Engineer: The target is an anti-sigma factor antagonist from Streptomyces: MTGNRPDPEGHTELDVRTGRPTPDSRLITVSGELDRGTRDRFDRVARAVLAERPATVLVELSGTGFIDSSGLTSLINAYRTALQTGVRLALVAPSEPVARILALTGIDQVIDSYPTSGAALHA

The starting nanobody, numbered sequentially rather than by an antibody scheme, is: EVQLLESGGGLVQPGGSLRLSCAASGFTFSDSVMSWVRQAPGKGPEWVSGIFPDPWLIYYADSVKGRFTISRDNSKNTLYLQMNSLRAEDTAVYYCARVEFSGSGRDYYGLYRGQGTLVTVSS

Predicted starting complex, target first:
């Protein structure tokens, strides 16, 4: 039972999965649309992963087709938390539209981005 | 229609200061991601600094960090760039820019900018 009208179309659930590509790193894989309606799922996962204080956190964005300003805020907040706790956070494989908005906003000058997880881990 | 009008540029000696302003209209300024972009003669555009709507997400290119301060006054629909410790390499046309996000779907991103204001730093 829902208290709201259903979204008529275009609404996409966000899938956020975690992995451990090396003993000292965590991978957060984000698929779908990261926006005001979906960011809470990303925020919860990122908070939990960052609380482990791994050496490196990678946020993999190849399956992320859209990010709005709220979603970008979530990415930047995760990055700032990482800086404050000594964790290196980097982005991996942003999709073409996501890479474009990262460039337009200048966030790609602040958060390092790599084409693959391997490249990010060897940086 | 979106209008952005930059002002405050001029000729200044190295080590000097300038404050740029950008008067905005035609959109909800308080909800917008805003940035400063500069273009030196014969060069491509370079992102300088960004500020998100509310309240505090501010970030800078490494080349200006510690010297430039971006701010906004939502009551006046005005974006500012305080530039201190200016260097010859800061010589450029400075543009106020607005990043547009779609409100309801998977629309592409847009960038609007004004006509620019020239800053010349010369010894």
């Amino acid at each position: 039972m829902t208290g709201n009208r259903p979204d008529p179309e275009g609404h996409t659930e966000l899938d956020v999965r975690t992995g451990r590509p090396t003993p000292d790193s965590r991978l957060i894989t984000v698929s779908g649309e990261l926006d005001r309606g979906t960011r809470d799922r990303f925020d919860r996962v990122a908070r939990a992963v960052l609380a482990e204080r791994p050496a490196t956190v990678l946020v993999e964005l190849s399956g992320t087709g859209f990010i709005d300003s709220s979603g970008l805020t979530s990415l930047i907040n995760a990055y700032r938390t990482a800086l404050q706790t000594g964790v290196r956070l980097a982005l991996v494989a942003p999709s073409e539209p996501v890479a474009r908005i990262l460039a337009l906003t200048g966030i790609d000058q602040v958060i390092d981005s790599y084409p693959t997880s391997g490249a990010a881990l060897h940086a | 229609e979106v209008q952005l009008l930059e002002s405050g540029g001029g000729l200044v000696q190295p080590g000097g200061s300038l404050r740029l302003s950008c008067a905005a209209s035609g959109f909800t300024f308080s909800d917008s991601v805003m940035s400063w972009v500069r273009q030196a003669p014969g060069k491509g555009p370079e992102w300088v600094s960004g500020i998100f709507p509310d309240p505090w997400l501010i970030y800078y290119a490494d080349s200006v960090k510690g010297r430039f301060t971006i701010s906004r006054d939502n009551s006046k629909n005005t974006l500012y760039l305080q530039m201190n410790s200016l260097r010859a390499e800061d010589t450029a046309v400075y543009y106020c820019a607005r990043v547009e996000f779609s409100g309801s779907g998977r629309d592409y991103y847009g960038l609007y900018r004004g006509q620019g204001t020239l800053v010349t730093v010369s010894s």

Analyst: All structures and changes in binding here are computed predictions, unconfirmed by measurement.

Engineer: Binder F52 rests against target S69, L72, I76 and I107, while binder R106 forms a salt bridge with target E33. Is F52Y/R106T going to bind worse?

Analyst: Yes, it is predicted to bind far worse, so the starting design stays. T106 loses the salt bridge, Y52 leaves target S69, and binder Y59 loses its hydrogen bond to the target T105 backbone. Either the lost charge or a hydroxyl among hydrophobic residues could be responsible.

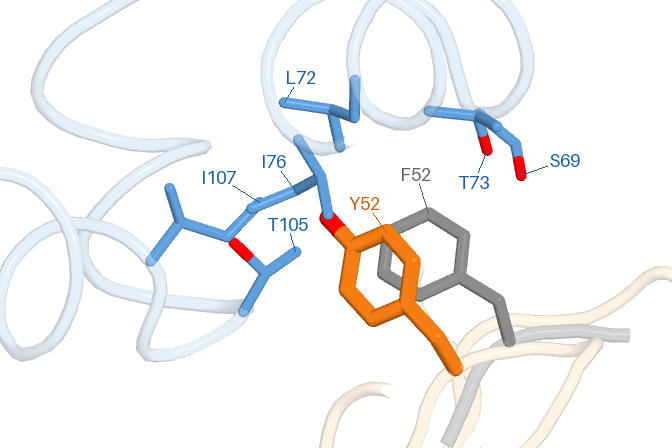
F52Y is shown with the old side chain gray, the new one orange, and target residues including S69, L72, I76 and I107 blue. Throughout, dashed lines are the polar contacts of just the one model drawn; the text counts only contacts that most of the models share.

Engineer: Binder V99 touches target T105. Does V99I retain less affinity than the starting design?

Analyst: No, it is predicted to hold more and becomes the best design so far. I99 keeps target T105 and also reaches L104, so the extra methyl group probably improves hydrophobic packing.

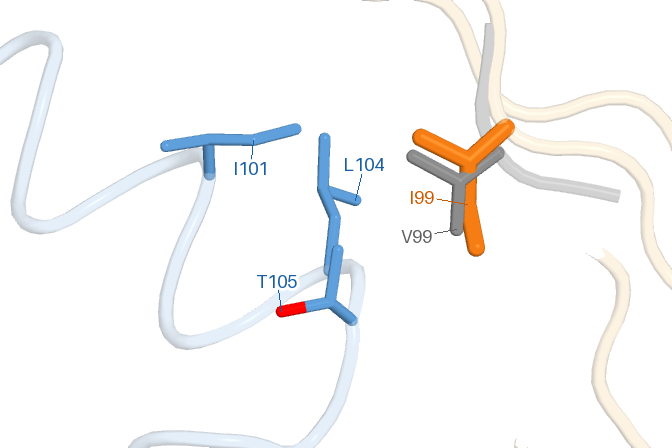
V99I is shown with target I101, L104 and T105.

Engineer: Binder G103 has no stable target contact. What is the net effect of adding G103W?

Analyst: Essentially none is predicted, and it is not kept. The tryptophan lies against target F66, but that contact alone appears to add little.

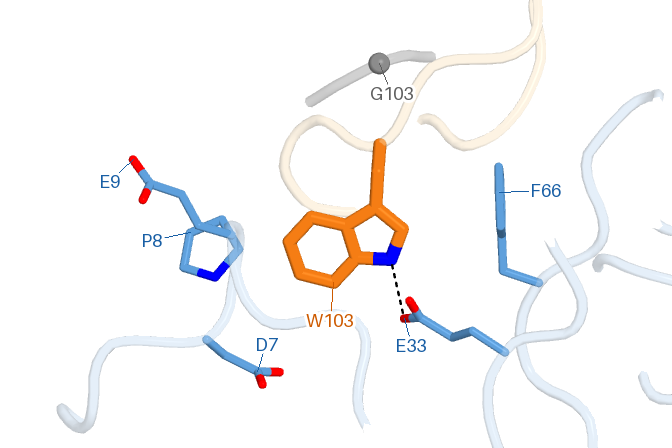
G103W is shown near target E33 and F66, with the old binder laid onto the new pose.

Engineer: Binder F52 sits in the target's L72, I76 and I107 patch, and binder D107 touches target P97. Does F52R/D107Y make a weaker binder?

Analyst: Yes, a far weaker one in the prediction, so it is dropped. No reliable pose emerges from which to read contacts. Burying arginine's charge in that patch is plausibly costly, though D107Y may contribute.

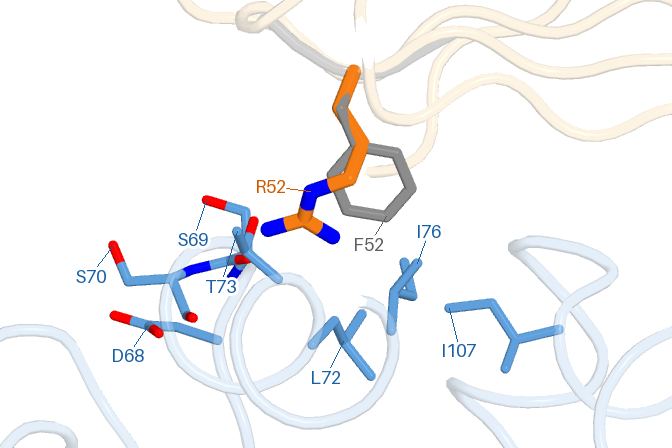
F52R is laid onto the earlier design's pose beside target S69, L72, I76 and I107.

Engineer: Binder Y59 now touches target V110. Where does Y59R stand against the best design so far?

Analyst: Far behind in predicted binding, and it is discarded. Its placement is uncertain too, but this single mutation suggests that a flexible, charged chain is a poor substitute for the ring, perhaps also because target R80 is nearby.

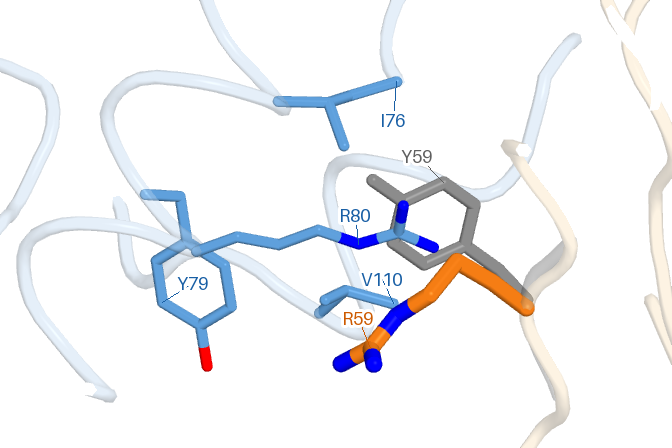
Y59R is laid onto the earlier design's pose beside target I76, Y79, R80 and V110.

Engineer: Binder L57 lies against target T73 and I76. Is L57F going to bind worse?

Analyst: No, about equally by prediction, so leucine stays. F57 touches target I76 and R80, but binder I58 loses its backbone hydrogen bond to that arginine. The gains and losses may cancel.

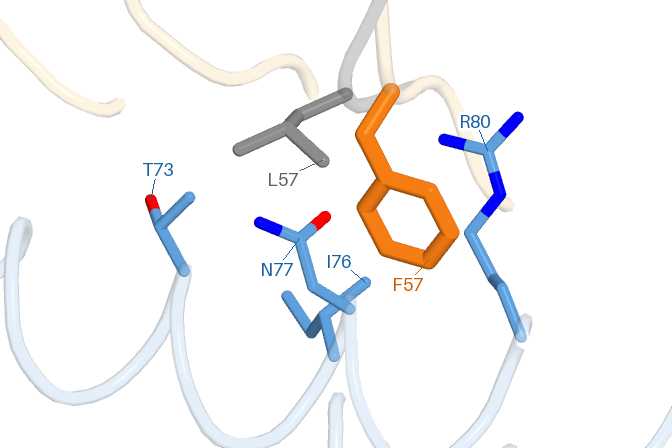
L57F is shown with target T73, I76, N77 and R80.

Engineer: Binder F101 contacts target D68, S69, L72 and I101, sharing S69 and L72 with binder F52. Does F52L/F101S retain less affinity?

Analyst: Yes, it is predicted to retain less, and both phenylalanines stay. L52 keeps only target I76, S101 just grazes target D68, and the binder shifts. Removing two rings probably leaves this surface poorly covered, although their separate costs are unknown.

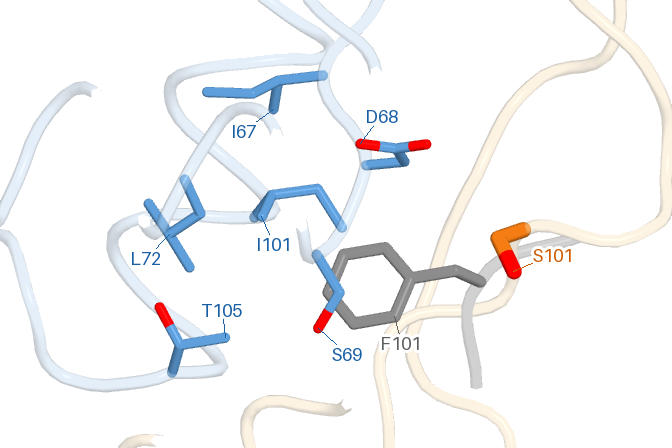
F101S is shown with target D68, S69, L72 and I101.

Engineer: Binder F52 and L57 both touch the target helix carrying I76, while binder G105 has no lasting contact. What is the net effect of F52W/L57Q/G105V?

Analyst: A large predicted loss in binding, so none is kept. W52 contacts only target L72 and I107, Q57 hydrogen-bonds to target T73, and V105 finds no partner. The pose moves and the backbone bond to target R80 disappears. Tryptophan may be too bulky here, but its effect is not isolated.

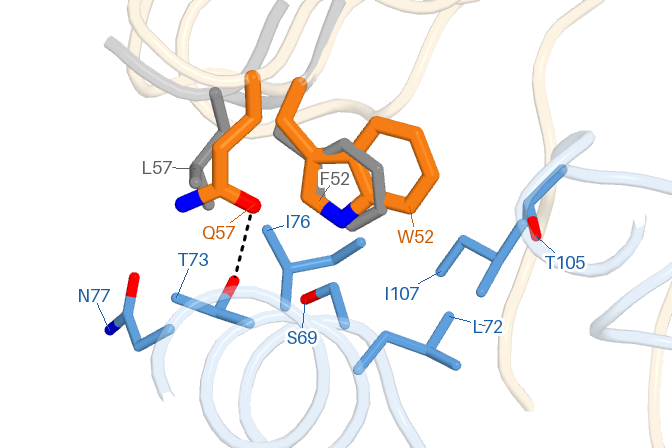
F52W/L57Q is shown with target L72, T73, I76 and I107.

Engineer: Binder L57 meets target T73 and I76, binder Y59 meets target V110, and binder S102 brushes target F66. Where does L57F/Y59H/S102V stand?

Analyst: Level in predicted binding with the best design so far, which stays. H59 hydrogen-bonds to the target backbone at T105 and G106, and F57 reaches target I76, R80 and V110. However, V102 makes no steady contact, and binder W47 and I58 lose hydrogen bonds, possibly offsetting the gains.

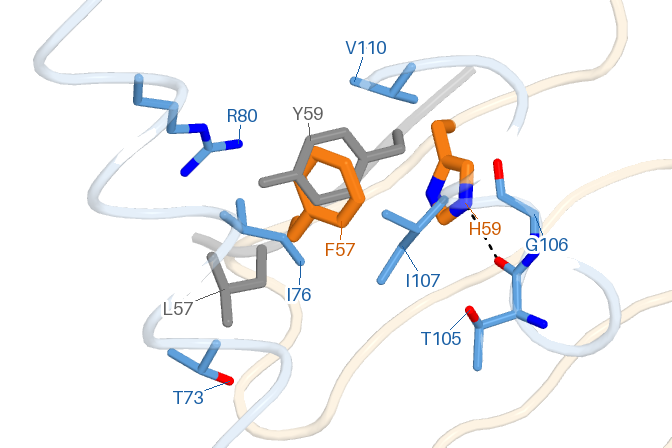
L57F/Y59H is shown with target I76, R80, T105, G106 and V110.

Engineer: Binder Y109 touches target F66, P97 and I101 and hydrogen-bonds to the I67 backbone. Binder F52 still covers the patch around target L72. Is F52I/Y109M going to bind worse?

Analyst: No, predicted binding is about equal, and the pair is not adopted. I52 only skims its patch and M109 has no stable contact. The contacts do not explain why these losses are tolerated.

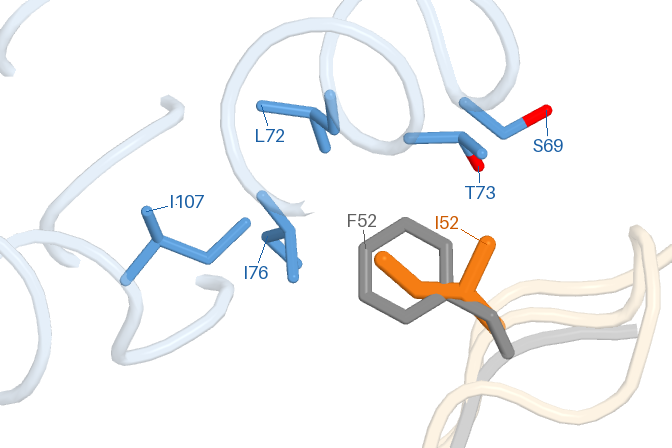
F52I is shown with target S69, L72, T73, I76 and I107.

Engineer: Binder S102 only brushes target F66, and binder G103 has no steady partner. Does S102T/G103R retain less affinity?

Analyst: No, it is predicted to hold more and becomes the best design so far. R103 forms salt bridges with target E33 and D35 and lies against F66, while T102 still only grazes that ring. Pairing with these acidic loop residues is the likeliest reason, consistent with uncharged tryptophan adding nothing at 103, though S102T may contribute.

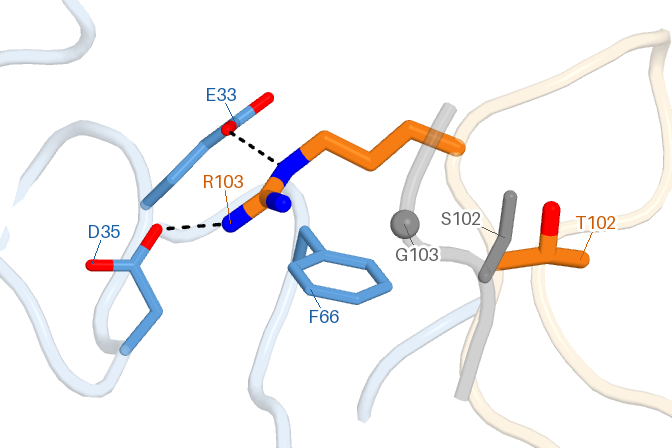
S102T/G103R is shown with target E33, D35 and F66, with the old binder laid onto the new pose.

Engineer: The backbone of binder W56 now hydrogen-bonds to target R80. What is the net effect of W56S?

Analyst: No clear effect on computed binding, so W56 stays. S56 makes only slight contact with target R80, but binder L57 now rests against it. The large ring seems dispensable.

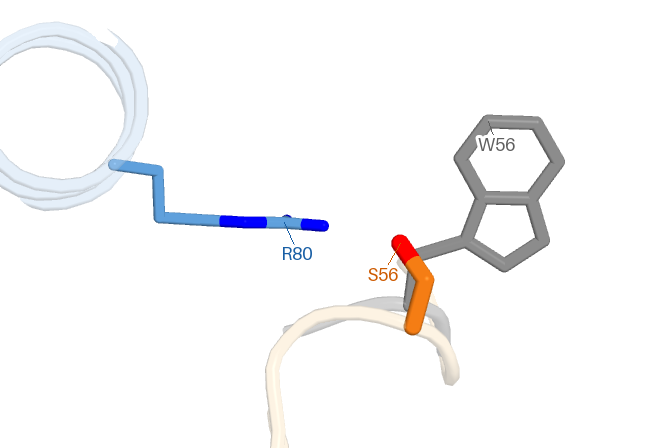
W56S is shown with target R80.

Engineer: Binder Y59 now touches target I76, R80 and V110, and binder R103 pairs with target E33 and D35. Does Y59F/R103V make a weaker binder?

Analyst: Yes, it is modelled as weaker and is dropped. F59 keeps target I76 and V110, whereas V103 loses both salt bridges and target F66, touching T2 instead. That supports a role for the charge, although the missing tyrosine hydroxyl may matter too.

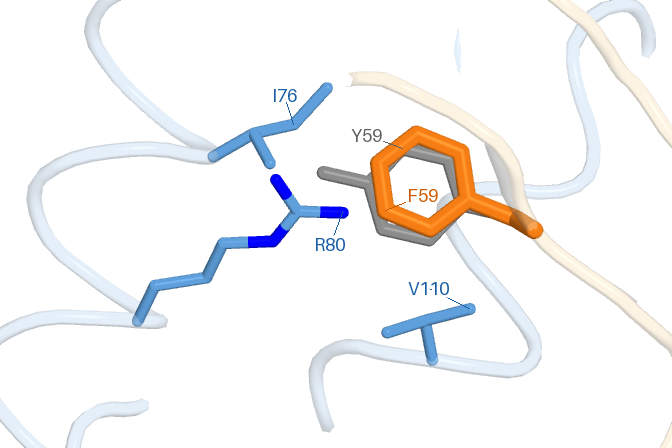
Y59F is shown with target I76, R80 and V110.

Engineer: Binder P55 and S104 have no stable contacts, while binder Y108 lies against target F66 and P97. Where does P55G/S104D/Y108Q stand?

Analyst: Far behind in predicted binding, so it is set aside. Q108 keeps target F66 and bonds to the G65 backbone but loses P97. G55 and D104 find no partners, and binder W56 loses its bond to target R80. A looser CDR2 loop without proline, or the lost ring, could be responsible.

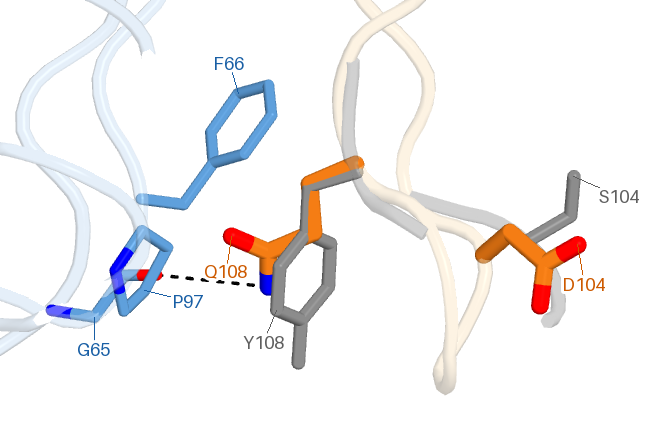
S104D/Y108Q is shown with target G65, F66 and P97.

Engineer: Binder I58 hydrogen-bonds through its backbone to target R80. Is I58T going to bind worse?

Analyst: No, it is predicted to bind better and is carried forward. T58 makes the same backbone bond, and binder V33 gains contact with target S69. The new side chain has no contact that explains the gain, so the effect may be indirect.

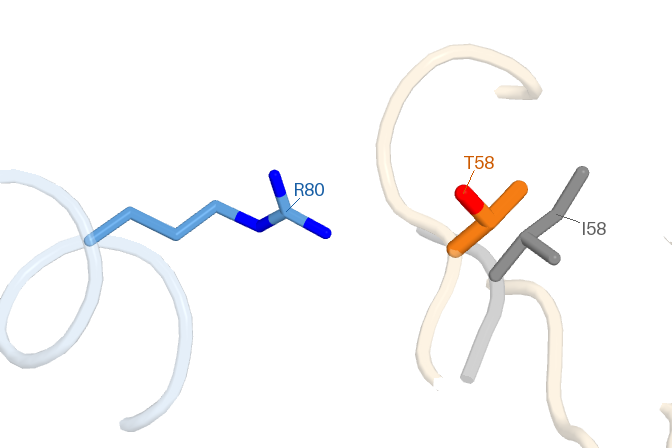
I58T is shown with target R80.

Engineer: Binder F101 covers target I67, D68, S69, L72 and I101. Binder Y109 touches target F66, P97 and I101 and hydrogen-bonds to I67 and R100. Does F101Y/Y109M retain less affinity?

Analyst: Yes, far less by prediction, and it is rejected. Y101 gains target F66 but loses I67, S69 and L72, while M109 has no lasting contact. Since Y109M is tolerated alongside F52I, suspicion falls on the added hydroxyl at 101, though the two designs differ elsewhere too.

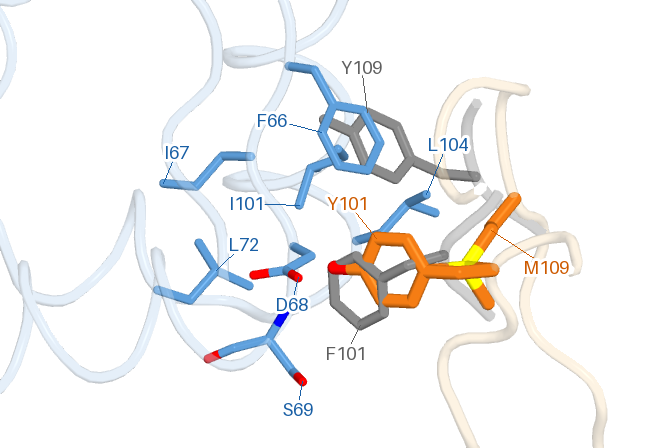
F101Y/Y109M is shown with target F66, I67, D68, S69, L72 and I101.

Engineer: Binder V33 touches target S69, binder E100 has no steady partner, and binder T102 grazes target F66. What is the net effect of V33L/E100I/T102S?

Analyst: A net gain in predicted binding, and all three are kept. L33 contacts target T105 instead, I100 still has no partner, and S102 only brushes target F66. Leucine's longer reach or the removal of a negative charge might help, but neither is isolated.

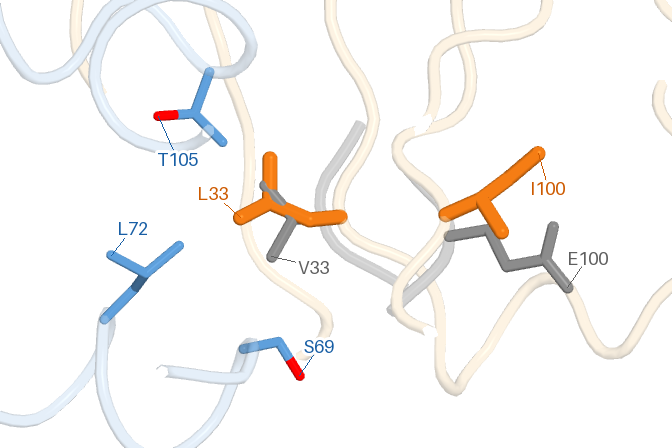
V33L/E100I is shown with target S69, L72 and T105.

Engineer: Which design is best overall?

Analyst: The one carrying V33L/I58T/V99I/E100I/G103R, with position 102 back to serine. It has a confidently modelled interface and is predicted to bind far better than the start: EVQLLESGGGLVQPGGSLRLSCAASGFTFSDSLMSWVRQAPGKGPEWVSGIFPDPWLTYYADSVKGRFTISRDNSKNTLYLQMNSLRAEDTAVYYCARIIFSRSGRDYYGLYRGQGTLVTVSS

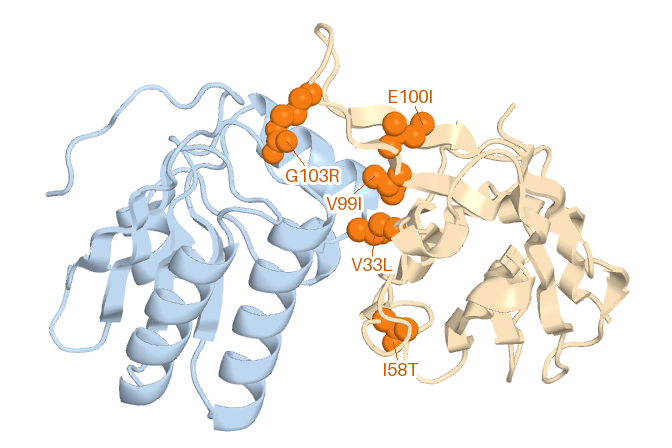
The final complex is shown with the target pale blue, the binder pale orange, and side chains that differ from the start as orange spheres.

Engineer: What does this target want from a binder?

Analyst: The predictions favor hydrophobic cover for the target helices. Binder F52 and F101 lie around target L72, while isoleucine at binder 99, and possibly leucine at 33, suit the area around target T105, which framework W47 also contacts. They favor arginine at binder 103 facing target E33 and D35, threonine at binder 58, and a ring at 59. Binder Y108 and Y109 cover target F66, although Y109 is replaceable in one combination.

They argue against arginine at binder 59. Less certainly, because the mutations come in groups, they also disfavor arginine, tyrosine or tryptophan at 52, serine or tyrosine at 101, and losing the charge at 103. Extra aromatic bulk at 57 or 103 brings no predicted gain.